# Nanobody design review: a nuclear transport factor 2 family protein

The target is a nuclear transport factor 2 family protein from Alphaproteobacteria.

Target sequence: MDAEAVFRIEHACARLIRHYANLNDAGRWEDVADLYTEDAIFCRPSAPDEEIHGRAAILSSFLARPGRMTCHLVTNIVVDVASDREAAAFSRIVLYQADPAPDGPVARHTLAQPLIGTFTDRLVLLKAGWRFSERRGSLTIR

Starting nanobody, numbered sequentially rather than by an antibody scheme: QVQLVESGGGLVQAEGSLRLSCLVSGDFSRIAIEGWYRQAPGKQREFVARIEPYGGKYYADSVRGRFTISKDNSKKTLYLQMGSLQPEDTAVYYCRLTSFRSYWGQGTQVTVSS

The two are predicted to dock like this:
Amino acid sequence: MDAEAVFRIEHACARLIRHYANLNDAGRWEDVADLYTEDAIFCRPSAPDEEIHGRAAILSSFLARPGRMTCHLVTNIVVDVASDREAAAFSRIVLYQADPAPDGPVARHTLAQPLIGTFTDRLVLLKAGWRFSERRGSLTIR
Amino acid sequence: QVQLVESGGGLVQAEGSLRLSCLVSGDFSRIAIEGWYRQAPGKQREFVARIEPYGGKYYADSVRGRFTISKDNSKKTLYLQMGSLQPEDTAVYYCRLTSFRSYWGQGTQVTVSS
Repeated sequence: MDAEAVFRIEHACARLIRHYANLNDAGRWEDVADLYTEDAIFCRPSAPDEEIHGRAAILSSFLARPGRMTCHLVTNIVVDVASDREAAAFSRIVLYQADPAPDGPVARHTLAQPLIGTFTDRLVLLKAGWRFSERRGSLTIR
Repeated sequence: QVQLVESGGGLVQAEGSLRLSCLVSGDFSRIAIEGWYRQAPGKQREFVARIEPYGGKYYADSVRGRFTISKDNSKKTLYLQMGSLQPEDTAVYYCRLTSFRSYWGQGTQVTVSS
């Protein structure tokens, strides 16, 4: 695979990872789930040993979450390209959480510290674009 | 194709130690999760320990403080140093590598006598 194809795939995968975080923070759960393949595996950072199998189960897990305001800052994205259709990625996440503000869009911090975690991902190219086939979270600092 | 071969299992007395090895061959991404799982008779396979990309190490609560996972990239070998072994640690131990695909070894038996 030539260097230009590798660069383009690295960019597309990194964009997907950033986009996922923005959709997640917006609570657009159907759009987040649509970034997974039908038979994908997701592991929550808070329960990294528990595999959630399939897009439908992943969506159900998002819909069951209590309401919170979140901000996921994604950094240190590294993409390793296997072929024109497969890649692996690593990223770090800084997560701030707050209760929803009763009177506006700007929330205040609770006493909670930000969470620092990672995602280790497998990505595949489908007709509709790149999708997560696996997204495995873990916590580093809580 | 990735292959995983475990070794170092055996019979050990309670409070003893063993080091398991997993030789990894084949082509795989450096962005990989490498780990150990175990299965006792009549039980489901359970997580023991893993190393994430860039060195994060995680342990099941039942083994924390007693087991140490490590790897030697020059030897392409994943290790599990098991200390303070108890009869409840008796199981077949499997290494796992999750890269572009998930791969498992055939397992190695660890038996801890009382």

Every structure and binding outcome here is a computed prediction, not a measurement.

## 1. I31V/Y54N

The nanobody substitutions I31V/Y54N are predicted to be very harmful relative to the starting baseline. In CDR1, Ile31 lies against target residues Val78, Val79, Asp80, Ala88, Ala89 and Phe90, and Tyr54 in CDR2 also meets Phe90. The variant has no reliable pose. Both replacements are smaller and may leave this mostly nonpolar strand surface poorly covered, though their effects cannot be separated.

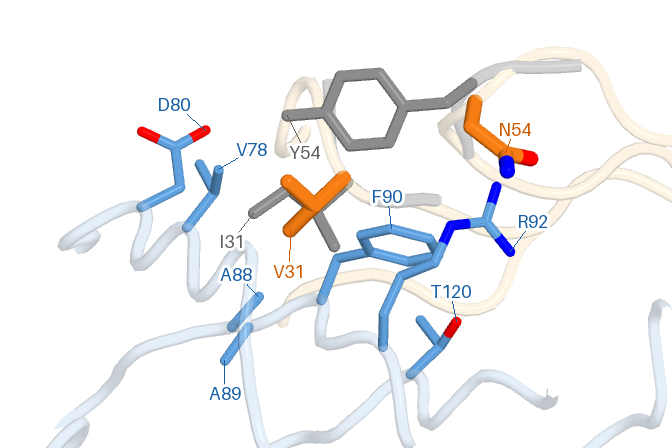
I31V/Y54N near target Val78, Ala88 and Phe90, with old side chains in gray, new ones in orange and target residues in blue. These views use one predicted model apiece and draw its polar contacts as dashes; the text counts only contacts that most of the models share.

## 2. S29E

S29E ranks lower than the baseline. The binder's Ser29 hydrogen-bonds to target Asp80, and with glutamate there the complex cannot be placed with confidence. Putting one carboxylate beside another probably turns a favorable contact into repulsion.

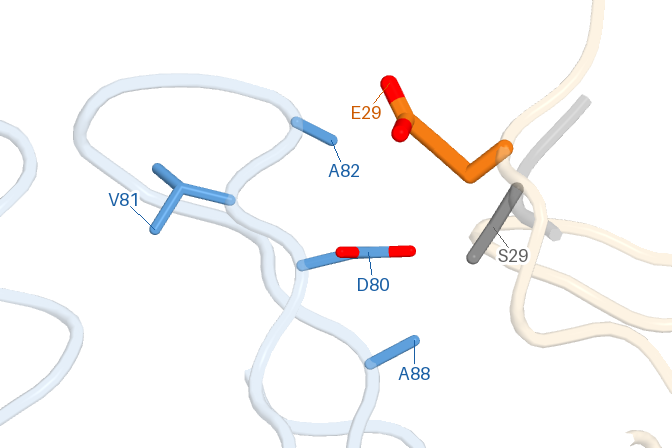
S29E beside target Asp80, Val81, Ala82 and Ala88.

## 3. I31N/E52D

With I31N/E52D, computed binding goes down sharply, and no dependable pose emerges. Asparagine brings a polar amide to the patch that binder Ile31 covers, while aspartate may be too short for the hydrogen bonds that binder Glu52 makes to target Thr118 and Ser138. Either substitution, or both, could be responsible.

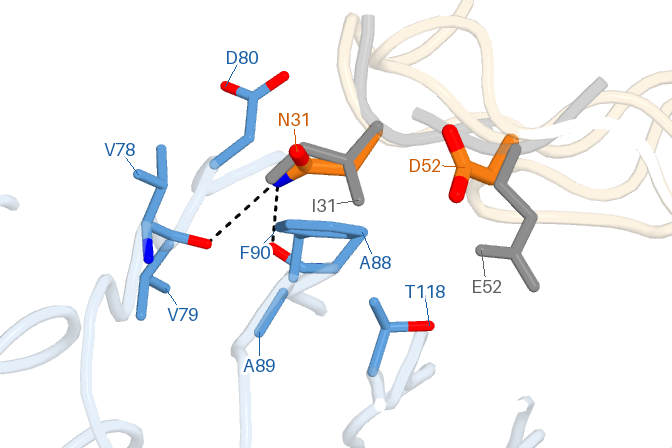
I31N/E52D with target Val78, Ala88, Phe90 and Thr118.

## 4. R30F

R30F is predicted to be harmless, ranking about level with the baseline. The binder's Arg30 only grazes target Asp80, whereas phenylalanine rests against both Val78 and Asp80. Elsewhere, binder Thr98 gains contact with target Arg136. The added contacts bring no clear benefit, and the substitution is not kept.

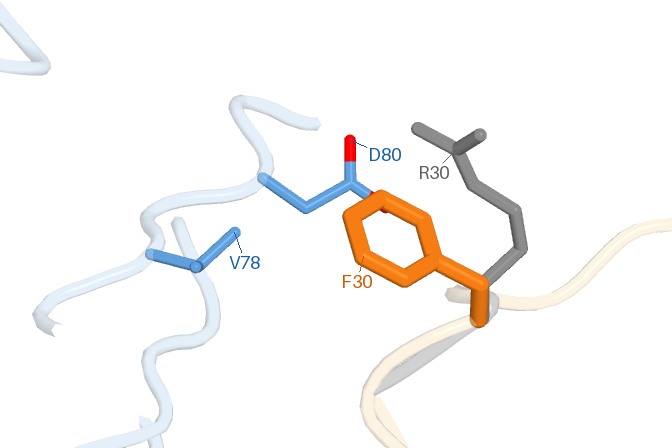
R30F next to target Val78 and Asp80.

## 5. P53N/Y58I

P53N/Y58I is expected to hurt. The binder's Pro53 sits against target Phe90 and Thr120, while asparagine finds no lasting partner. Binder Tyr58 lies along target Ser138 and Leu139 and hydrogen-bonds to the Leu139 backbone; isoleucine loses that bond and touches Pro48, Asp49 and Ser138.

New hydrogen bonds, from binder Tyr37 to target Glu51 and from binder Arg50 to the backbone of target Gly137, apparently do not compensate. Which substitution costs more is unresolved.

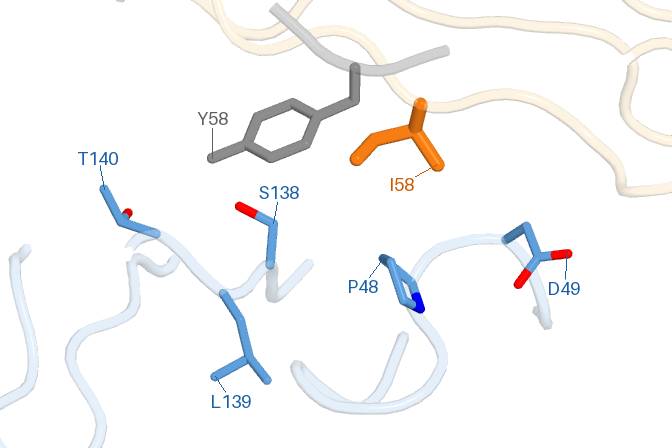
Y58I among target Pro48, Asp49, Ser138 and Leu139.

## 6. Y58S/S99E

Y58S/S99E is predicted to weaken binding greatly, and its pose is uncertain. Serine at binder position 58 is probably too short to reach the backbone of target Leu139. In CDR3, Ser99 only brushes target Arg122, so glutamate might seem a natural charge partner, but the pair gives no sign of such a benefit. Neither substitution can be blamed alone.

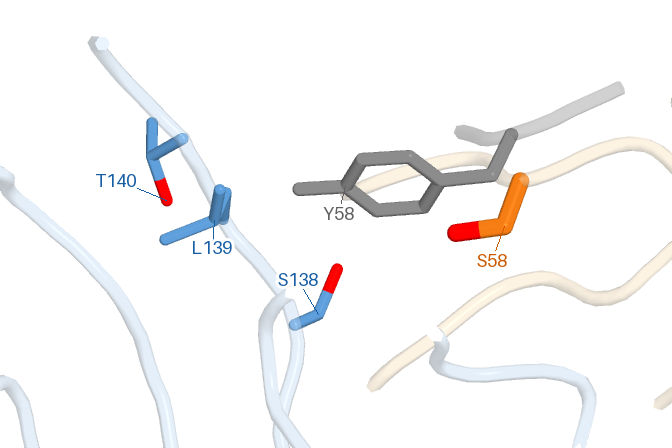
Y58S beside target Ser138, Leu139 and Thr140.

## 7. Y58F

Computed binding is about unchanged by Y58F. Without its hydroxyl, the binder's ring loses the hydrogen bond to the target's Leu139 backbone and makes only glancing contact with Ser138 and Leu139. Tyrosine's bond therefore seems dispensable. The starting design remains the baseline.

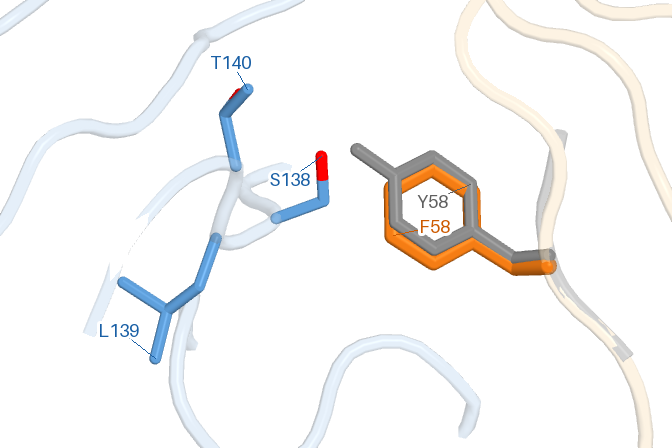
Y58F with target Ser138, Leu139 and Thr140.

## 8. T98I

T98I is predicted to strengthen binding and becomes the new baseline. Thr98 in CDR3 hardly reaches target Glu134 and Arg136, whereas isoleucine settles against Arg136. Arginine offers a hydrocarbon stem and a flat face as well as a charge, so a larger nonpolar neighbor plausibly gains useful packing there.

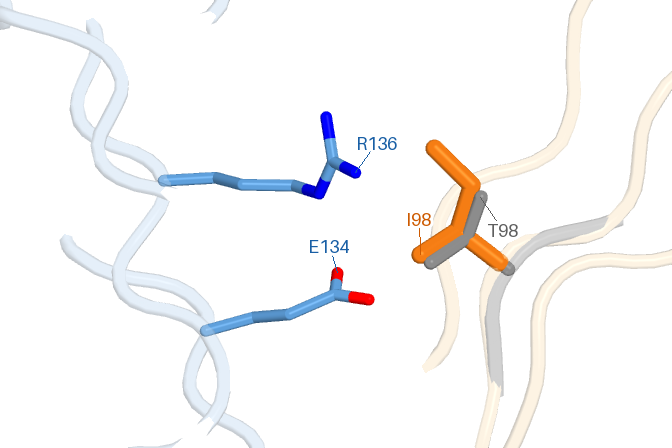
T98I near target Glu134 and Arg136.

## 9. K57I/Y58K

K57I/Y58K ranks higher than the T98I baseline, and both substitutions are carried forward. Binder position 57 has no consistent target contact as either lysine or isoleucine. Binder Lys58 keeps the hydrogen bond to the target's Leu139 backbone, but gives up tyrosine's packing and the bond to Ser138 that it makes in this baseline.

These contacts do not explain the gain. A flexible amine may suit the backbone site, or position 57 may act indirectly on CDR2, but the credit belongs to the pair.

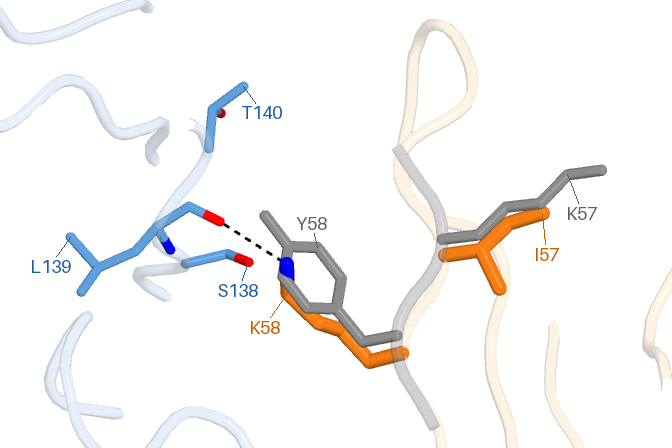
K57I/Y58K with target Ser138, Leu139 and Thr140.

## 10. I31R

Added to the K57I/Y58K/T98I baseline, I31R is predicted to be harmful. The binder's new arginine forms a salt bridge with target Asp80 and still touches Phe90, but loses isoleucine's contacts with Val78, Val79, Ala88 and Ala89. An ion pair appears to be a poor trade for broad nonpolar coverage of these strands.

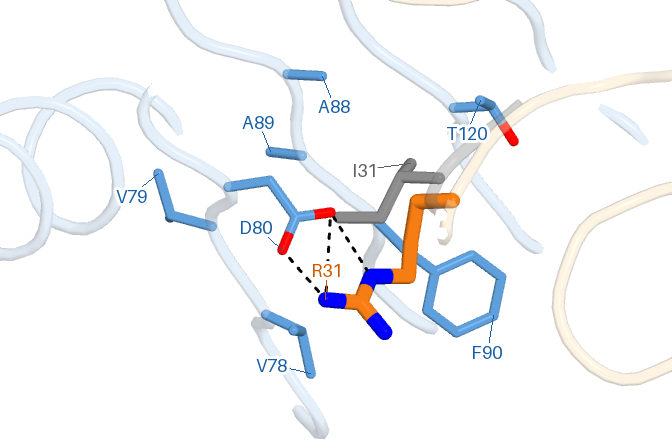
I31R over target Val78, Asp80, Ala88 and Phe90.

## 11. S99V

Computed binding goes down with S99V. Binder Ser99 has only marginal contact with target Arg122, and Val99 hydrogen-bonds to that residue through its backbone, so the contacts do not account for the loss. One possibility is that this part of CDR3 accommodates a small residue more easily.

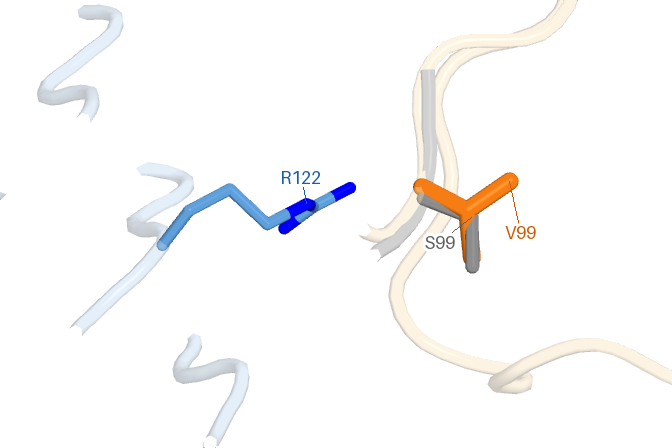
S99V beside target Arg122.

## 12. I33S/Y54E

I33S/Y54E ranks far below the baseline and yields no trustworthy pose. The binder's Ile33 normally nestles against target Thr120 and Arg136, and its Tyr54 against Phe90. Serine removes most of the first side chain, and glutamate sets a charge beside an aromatic ring. Lost packing at either site could explain the result.

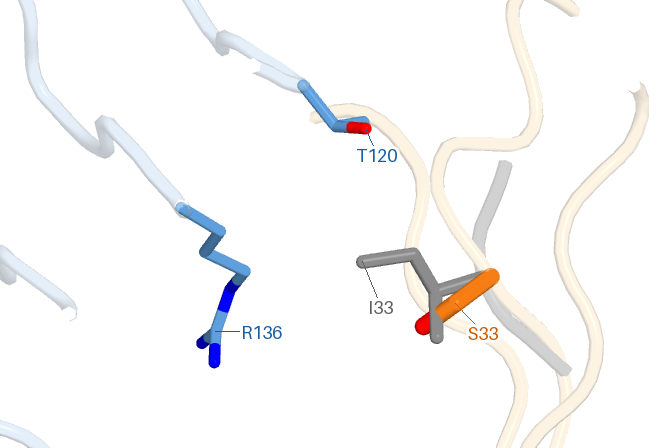
I33S near target Thr120 and Arg136, with the variant laid onto the earlier design's pose.

## 13. R30Y/P53L

R30Y/P53L is expected to hurt badly. In the baseline, binder Arg30 hydrogen-bonds through its backbone to target Asp80, and binder Pro53 fits against target Phe90 and Thr120. The variant's placement is too uncertain to read contacts from. Because design 4 tolerates an aromatic residue at position 30, suspicion leans toward leucine, which adds bulk and removes proline's backbone constraint, but it is not tested alone.

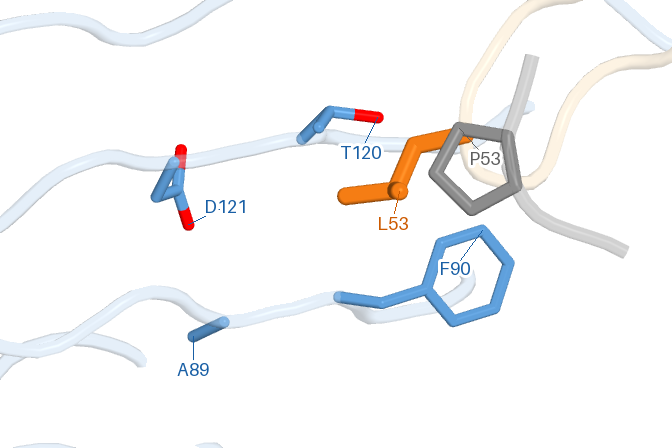
P53L near target Phe90 and Thr120, with the variant superimposed on the earlier design's pose.

## 14. Y54H

Y54H is predicted to weaken binding. The binder's histidine still meets target Phe90, as tyrosine does, so the partner is unchanged. The smaller, more polar ring probably makes a poorer contact, suggesting that tyrosine's size and hydrophobic face matter here.

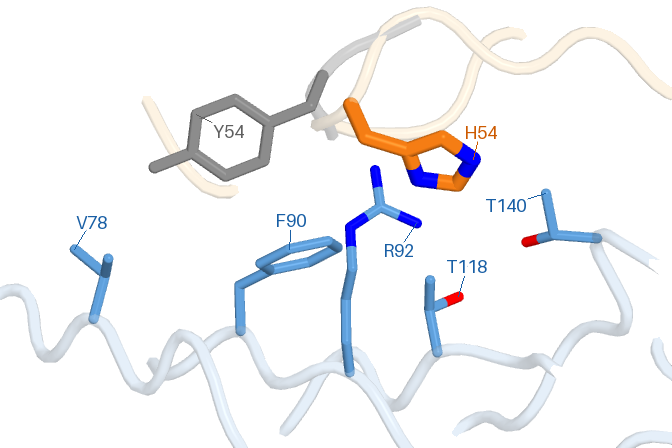
Y54H with target Phe90 and nearby Val78, Arg92 and Thr118.

## 15. R50A/P53L

With R50A/P53L, computed binding goes down steeply. Binder Arg50 leans on target Pro48 and hydrogen-bonds to its backbone, a reach that alanine lacks. Leucine again replaces the binder proline facing target Phe90 and Thr120, and no convincing pose results. Both designs containing P53L rank far lower, but each carries another substitution that could contribute.

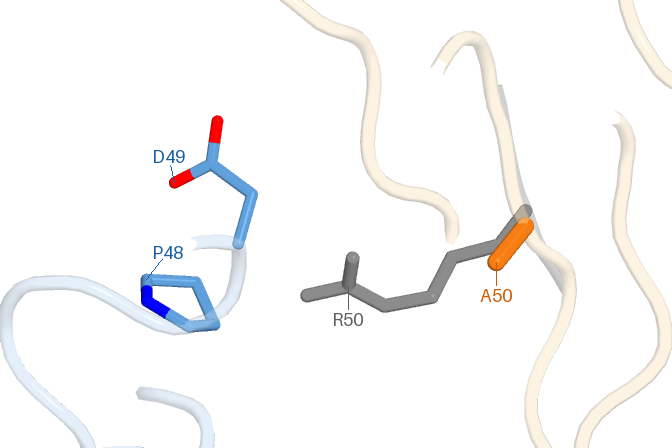
R50A beside target Pro48 and Asp49.

## 16. S29L/F100L

S29L/F100L ranks about the same as the baseline and is not adopted. Binder Leu29 exchanges serine's hydrogen bond to target Asp80 for packing against Asp80, Ala82 and Ala88, and the backbone of binder Ile31 picks up a bond to Asp80. In CDR3, Phe100 touches target Asp80, Ala82, Ala87 and Ala88; Leu100 retains only Ala82 and adds a hydrogen bond from its backbone to target Arg122. Gains and losses seem to cancel.

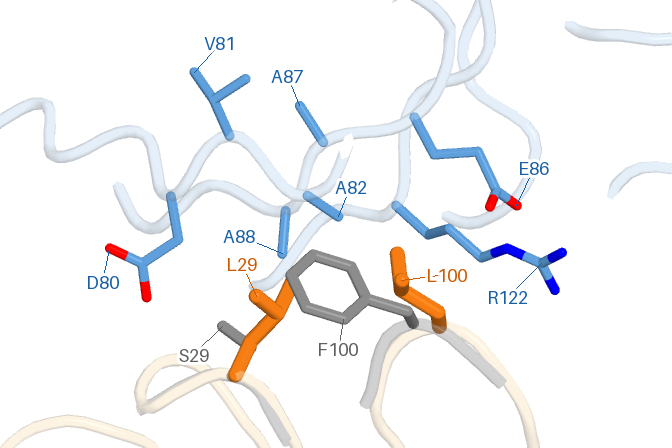
S29L/F100L around target Asp80, Ala82, Ala88 and Arg122.

## 17. F100L

F100L alone is predicted to be helpful and joins the baseline. Binder Leu100 covers target Ala82, Ala87 and Ala88, drops phenylalanine's contact with Asp80, and restores the backbone hydrogen bond to Arg122 seen in the starting design. A smaller aliphatic side chain may fit this alanine-rich surface better than a ring.

Comparison with design 16 implies that S29L offsets this gain, perhaps because the two leucines compete for the same patch, or because serine's hydrogen bond is lost.

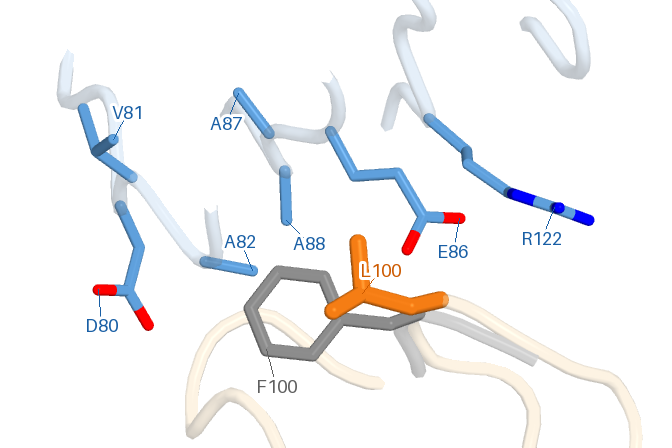
F100L with target Ala82, Ala87, Ala88 and Arg122.

## 18. I33V/E52K

I33V/E52K is predicted to be very harmful, leaving no well-defined pose. Valine shortens the binder side chain that meets target Thr120 and Arg136. Lysine replaces the binder carboxylate that hydrogen-bonds to target Ser138 and may bring positive charge near Arg136. The charge reversal is chemically the larger change, but its effect is not isolated.

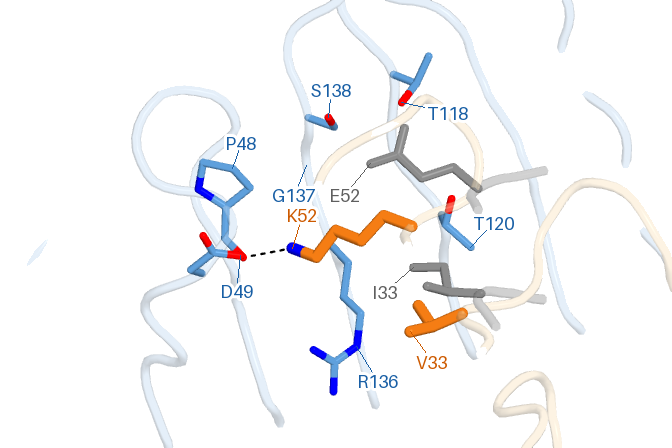
I33V/E52K among target Thr118, Thr120, Arg136 and Ser138.

## The final design

The best design is design 17, which carries K57I/Y58K/T98I/F100L. It ranks far higher than the starting nanobody, and its interface is predicted with confidence.

Final sequence: QVQLVESGGGLVQAEGSLRLSCLVSGDFSRIAIEGWYRQAPGKQREFVARIEPYGGIKYADSVRGRFTISKDNSKKTLYLQMGSLQPEDTAVYYCRLISLRSYWGQGTQVTVSS

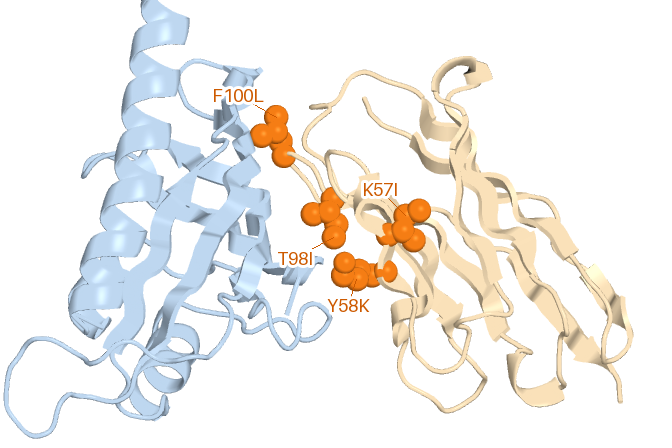
The final complex, with the target in pale blue, the binder in pale orange and the side chains that differ from the start as orange spheres.

## What this target wants from a binder

The predictions favor nonpolar coverage of the target's strands. Binder Ile31 spans the patch around target Val78, Ala88 and Phe90, while binder Pro53 and Tyr54 add a compact ring and a large aromatic against Phe90. Binder Ile33 and Ile98 meet target Arg136, and binder Leu100 fits the alanines at target positions 82, 87 and 88. The clearest gains come from medium-sized aliphatic residues at binder positions 98 and 100, each tested alone.

Around that core, the favored design keeps polar pairings: binder Ser29 with target Asp80, binder Glu52 with target Ser138, and binder Arg50 with the target's Pro48–Asp49 loop. Binder Lys58, favored together with Ile57, reaches the backbone of target Leu139. Salt bridges from binder Arg96 and Arg101 to target Glu51 and Glu86, respectively, are present in both the starting and final designs, but their importance is untested.

On the binder, the predictions argue against glutamate at 29, arginine at 31, histidine at 54 and valine at 99. They also disfavor shrinking Ile31 or Ile33 and replacing Arg50, Glu52 or Pro53, although that evidence comes only from paired substitutions. A new hydrogen bond or salt bridge is not by itself a sign of better predicted binding, particularly when it comes at the cost of nonpolar packing.